# Designing a minibinder for a cold-shock domain

A tryptophan sits among phenylalanines on the strands of this target, a CSD (cold-shock domain) protein from unclassified Gammaproteobacteria, with charged residues around them. The binder is a helical miniprotein of 88 residues.

Target: MQHELEEGQTQGTVKWFSDKKGFGFICADEYEGDIFVHHKDIVGKGFRKLLVGQQVSFVAIDGDRGVQASEVRILA

Starting binder: SRLVRRLRRLLRRLKRSRSRRRQRRYIRRIIRGGRDYDRFVERYGAEAVPKETREALEDIYRDFSIFYQNNFKNDNPELHAEFMRLLQ

Every structure and every effect on binding described here comes from computation, not from experiment. Each candidate makes one or two swaps in the parent, the best design so far.

## 1. Candidate R85E

Problem: What does reversing a charge in helix 4 with R85E do?

Solution: The candidate is predicted to bind about as well as the parent, which stays. Arginine only grazes target K20, and glutamate finds no lasting partner, so charge here seems to matter little.

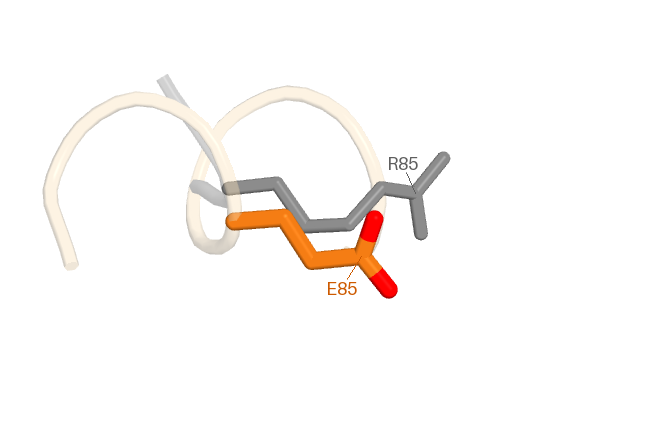
R85E, with no target residue near enough to draw; close-ups show old side chains in gray, new ones in orange and target residues in blue. Throughout, dashed lines are the polar contacts of just the one model drawn; the description keeps to bonds found in a majority of the models.

## 2. Candidate F83M

Problem: Can methionine replace an aromatic ring in helix 4, as in F83M?

Solution: The swap is expected to reduce affinity and is dropped. F83 lies against target W16, and a flexible chain may match that flat surface less well. The candidate's modelled placement is too uncertain to confirm this.

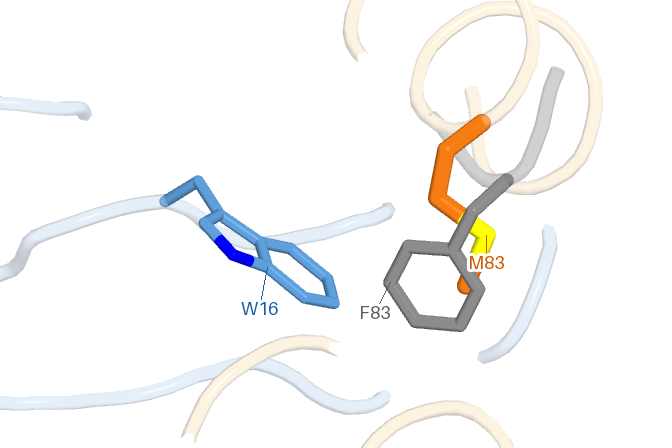
F83M beside target W16.

## 3. Candidate R62I

Problem: How does R62I, in helix 3, change things?

Solution: It is predicted to bind far better and becomes the parent. Arginine touches target F36 and hydrogen-bonds to target H38, but sits near the like-charged target R65. Isoleucine nestles against target F23, F36 and R65, while binder E58 takes over the bond to H38. Less repulsion and better nonpolar contact probably both contribute.

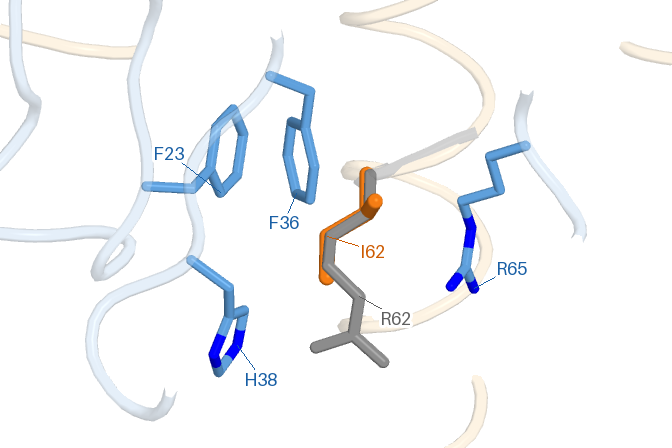
R62I with target F23, F36, H38 and R65.

## 4. Candidate I66L

Problem: Are two isomers interchangeable in helix 3, as I66L would require?

Solution: The swap is expected to reduce affinity sharply, so I66 stays. Isoleucine contacts target F25, F36 and R65, whereas leucine loses F36. The two are equally hydrophobic, so where the side chain branches probably decides the fit.

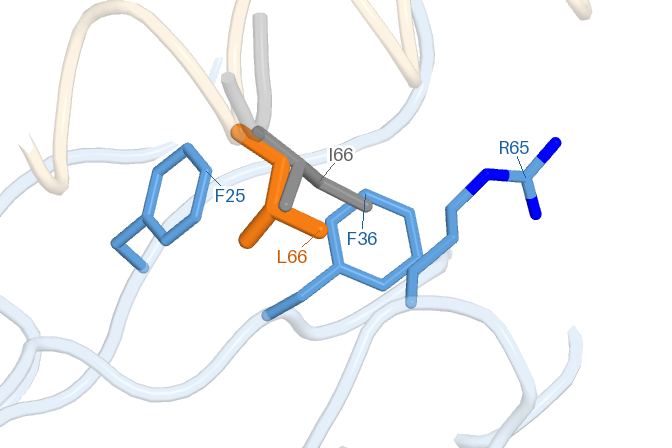
I66L with target F25, F36 and R65.

## 5. Candidate Q69R

Problem: What follows when Q69R adds a positive charge to helix 3?

Solution: The candidate is predicted to bind far worse and is discarded. Glutamine hydrogen-bonds to target W16 and D34 while resting on both and on F25. Arginine keeps F25 and forms a salt bridge with D34, but leaves W16 and approaches the positive target K15. Binder M84 also loses W16. The salt bridge apparently cannot repay these costs.

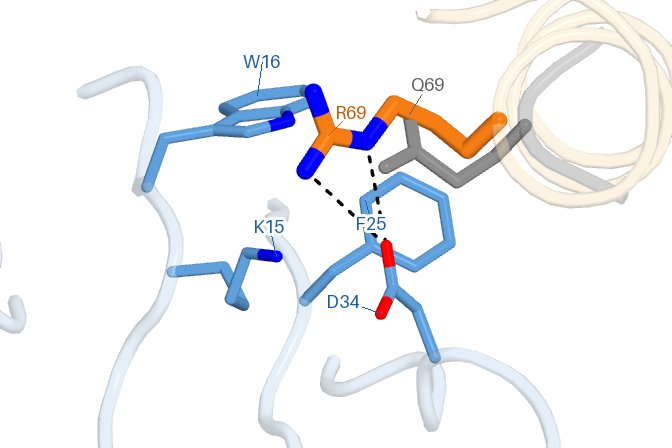
Q69R with target K15, W16, F25 and D34.

## 6. Candidate D59N and L87V

Problem: What happens with D59N in helix 3 and L87V in helix 4?

Solution: Predicted affinity is essentially unchanged, and the parent stays. At binder position 59, a salt bridge to target R65 becomes a hydrogen bond. Valine keeps leucine's contact with target W16 and the backbone hydrogen bond to target S18, but no longer rests against S18 or F23. The swaps could each be neutral or could offset one another.

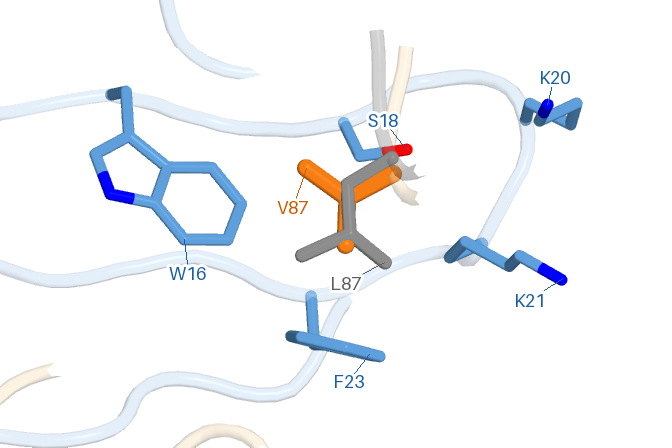
L87V with target W16, S18, K20, K21 and F23.

## 7. Candidate F83D

Problem: How does helix 4 respond to the acidic swap F83D?

Solution: A large loss of affinity is expected, and F83 is kept. Aspartate makes no steady contact where the ring met target W16. Binder Q69 loses W16 too, and binder D38 loses target K20. New contacts from binder Y61 to target K21 and F23, and from binder S65 to target F25, do not compensate. The ring may help seat its neighbours.

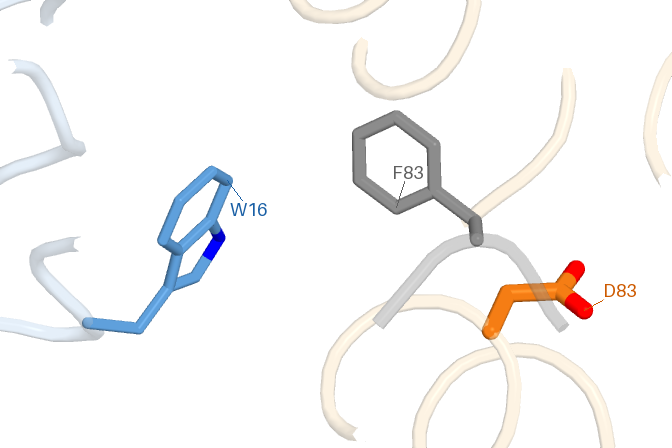
F83D beside target W16.

## 8. Candidate Q69L

Problem: Does a nonpolar side chain, Q69L, suit this helix 3 position?

Solution: The candidate is predicted to bind much worse and is set aside. Leucine still lies on target W16 and F25, but cannot hydrogen-bond to W16 or D34. Arginine also loses the bond to W16, suggesting that the site favors glutamine's neutral amide.

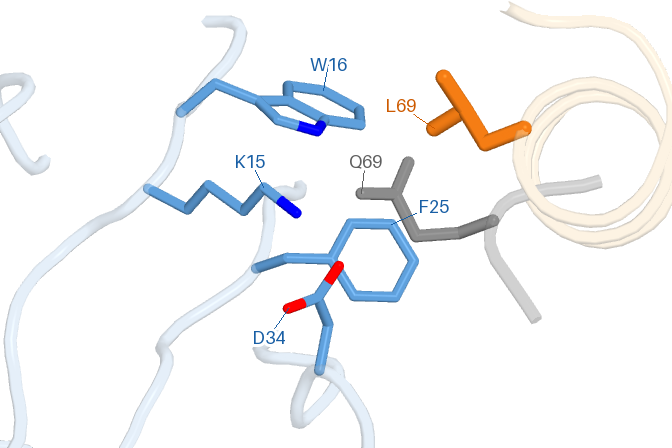
Q69L with target K15, W16, F25 and D34.

## 9. Candidate S65I

Problem: What comes of enlarging a helix 3 residue with S65I?

Solution: This swap is expected to reduce affinity greatly, so serine remains. Serine touches target F23. Isoleucine reaches F25 as well, but binder I66 loses its own contact with that ring. The added bulk probably crowds out a well-placed neighbour.

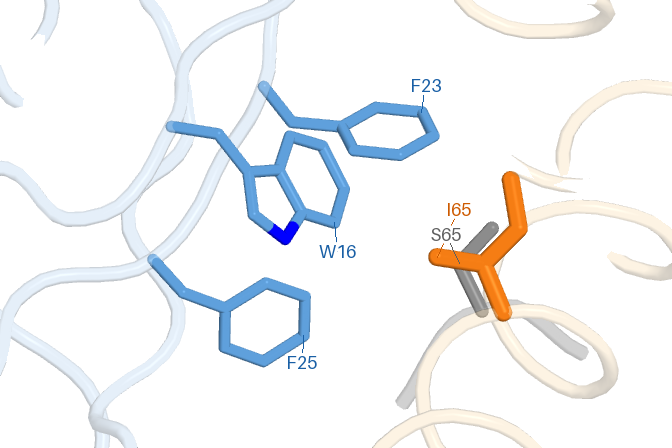
S65I with target W16, F23 and F25.

## 10. Candidate Y61L

Problem: What is the effect of trading a ring for a branched chain in helix 3, Y61L?

Solution: The swap is expected to enhance affinity and is carried forward. Tyrosine only brushes target F23, while leucine settles against both F23 and target K21. The smaller side chain seems to fit between the ring and lysine's hydrocarbon stem.

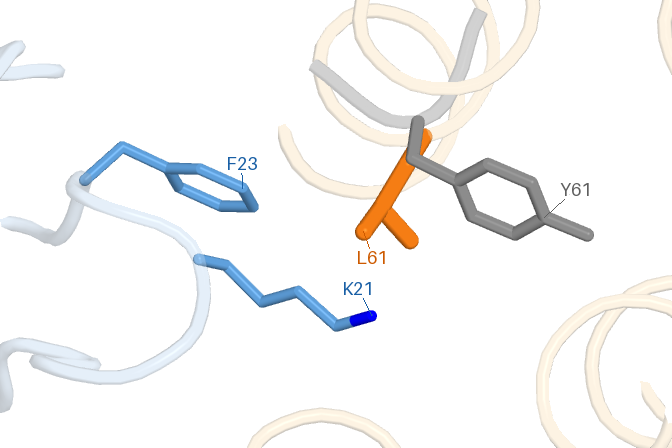
Y61L with target K21 and F23.

## 11. Candidate K73Q and F83S

Problem: How do K73Q, in a loop, and F83S, in helix 4, fare together?

Solution: The pair is predicted to bind far worse, and neither swap is kept. K73 forms a salt bridge with target D34 near the like-charged target K15; glutamine hydrogen-bonds to K15 instead. Serine loses target W16, and binder Q69 no longer rests on it, although binder Q88 gains W16 and S18. Losing the ring is a plausible cause, given F83M and F83D, but neither swap is isolated.

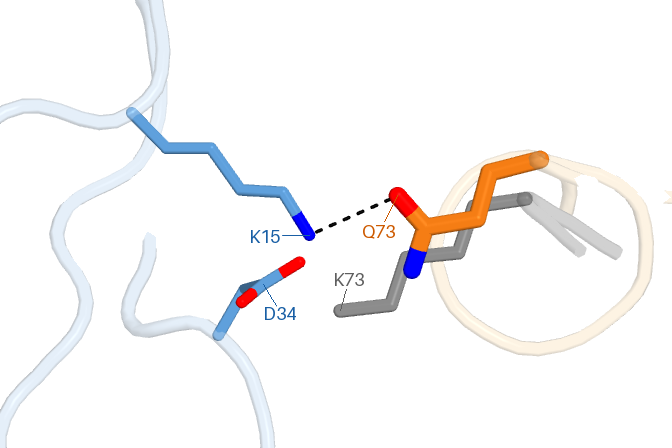
K73Q with target K15 and D34.

## 12. Candidate D59W and K73E

Problem: What results from D59W in helix 3 plus the loop charge reversal K73E?

Solution: Little change in affinity is expected, so the parent stands. Tryptophan gives up the salt bridge to target R65 and hardly reaches it, and binder I62 loses R65 too. Glutamate pairs with target K15 but sits near target D34, mirroring lysine's situation. Either charge at binder position 73 thus meets both attraction and repulsion.

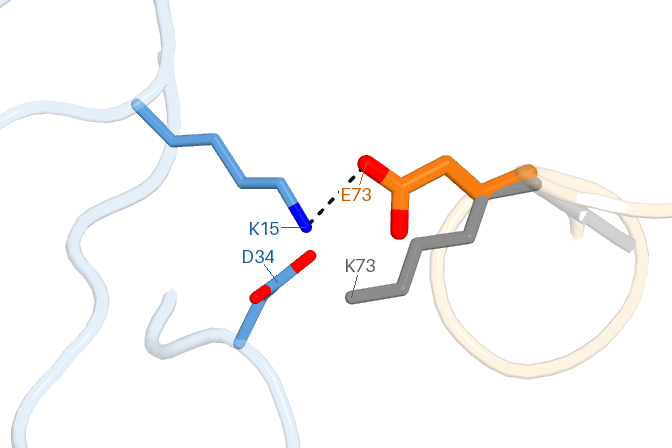
K73E with target K15 and D34.

## 13. Candidate A56Q

Problem: Does a longer, polar side chain in helix 3, A56Q, make a difference?

Solution: Predicted binding stays level, and the swap is not adopted. Neither alanine nor glutamine keeps in contact with the target, which probably explains the tie.

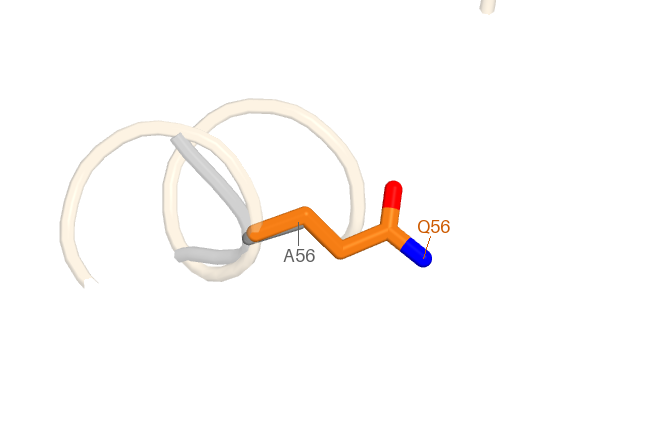
A56Q, with no target residue near enough to draw.

## 14. Candidate D38Y

Problem: What does D38Y do in helix 2?

Solution: The candidate is predicted to bind worse, leaving the parent in place. Aspartate forms salt bridges with target K20 and K21, while tyrosine only leans on K21. Binder L61 loses target K21 and F23, and binder I62 loses target R65, though binder N70 gains a hydrogen bond to the target D34 backbone. A small acid seems to suit these lysines better than a bulky ring.

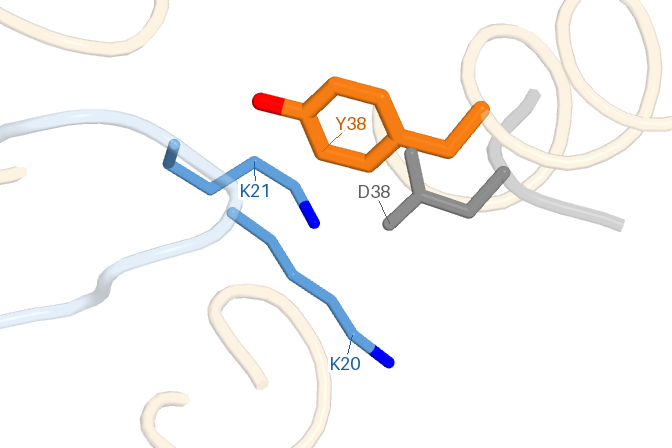
D38Y with target K20 and K21.

## 15. Candidate F83Q

Problem: How does an amide perform in helix 4, with F83Q?

Solution: Affinity is expected to fall, and the parent is retained. Glutamine makes only glancing contact with target W16, where phenylalanine lies against it. Every replacement tried here lacks an aromatic ring, which is probably what the tryptophan favors.

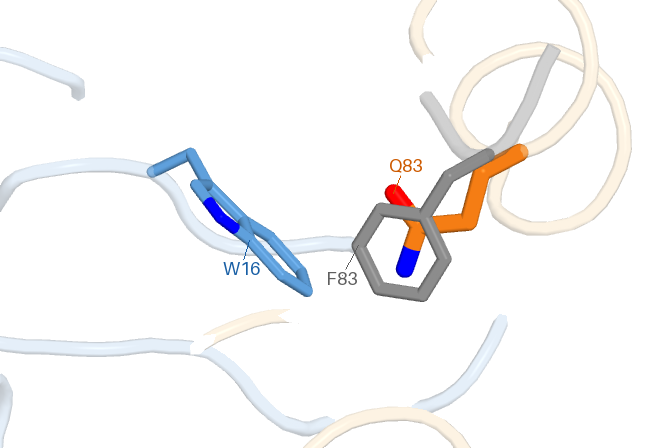
F83Q beside target W16.

## 16. Candidate L61K and Q69R

Problem: What happens when L61K and Q69R both add positive charge to helix 3?

Solution: This candidate is predicted to bind far worse and is dropped. In the parent, L61 touches target K21 and F23, and Q69 engages target W16, F25 and D34. No reliable arrangement emerges for the candidate, so its contacts are unknown. Q69R alone already causes a large predicted loss, leaving the share of L61K unclear.

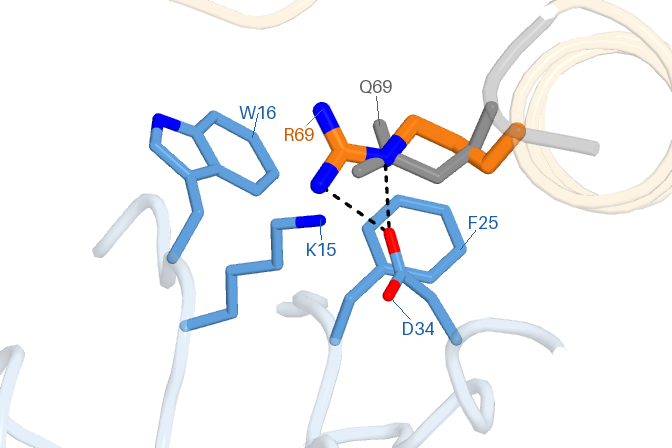
Q69R with target K15, W16, F25 and D34.

## 17. Candidate D63S and L87V

Problem: What is the result of D63S in helix 3 with L87V in helix 4?

Solution: The pair is expected to enhance affinity and becomes the parent. Serine hydrogen-bonds to target R65, replacing aspartate's salt bridge and close contact. Valine keeps target W16 and the backbone bond to S18 but loses F23. Binder N70 gains a hydrogen bond to the target D34 backbone, while binder D38 loses target K20 and binder I66 loses target R65. These mixed changes do not clearly explain the gain, and neither swap is tested alone.

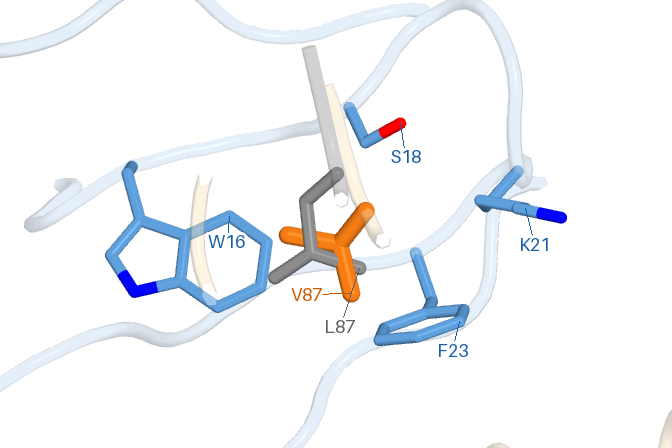
L87V with target W16, S18, K21 and F23.

## The resulting design

Candidate 17 is the best overall, carrying Y61L, R62I, D63S and L87V. It is predicted to bind far better than the starting binder, and its interface is modelled with confidence.

Final binder: SRLVRRLRRLLRRLKRSRSRRRQRRYIRRIIRGGRDYDRFVERYGAEAVPKETREALEDILISFSIFYQNNFKNDNPELHAEFMRLVQ

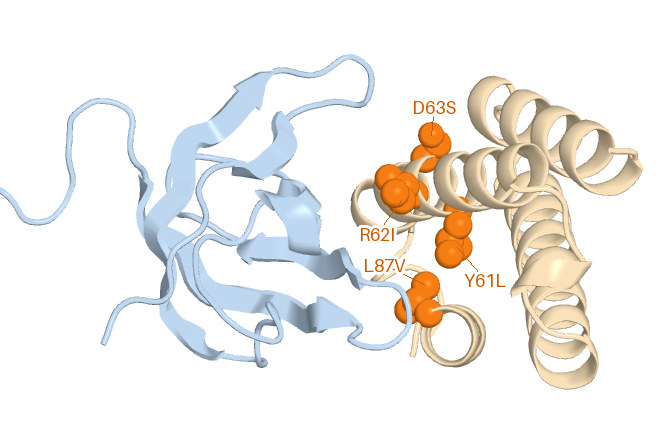
The final complex, with the target in pale blue, the binder in pale orange and side chains that differ from the start as orange spheres.

## What this target wants

The predictions favor a closely fitted cover for the target's aromatic residues. Binder helix 3 supplies most of it: leucine at 61, isoleucine at 62 and 66, and a small serine at 65 together meet target F23, F25 and F36. Target W16 favors an aromatic ring at binder 83, accompanied by M84 and V87, and glutamine at binder 69, which hydrogen-bonds to both W16 and target D34.

Around the edge, the predictions favor an acid at binder 38 facing target K21. Target R65 has polar partners in binder D59 and S63, although the latter is supported only together with V87. Binder positions 56 and 85 appear tolerant.

The predictions argue against arginine at binder 62 or 69, near the target's own positive charges, and against bulk at binder 38 or 65. They also disfavor removing the ring at 83 or assuming that any hydrophobic residue will do, since leucine at 66 or 69 brings a large predicted loss.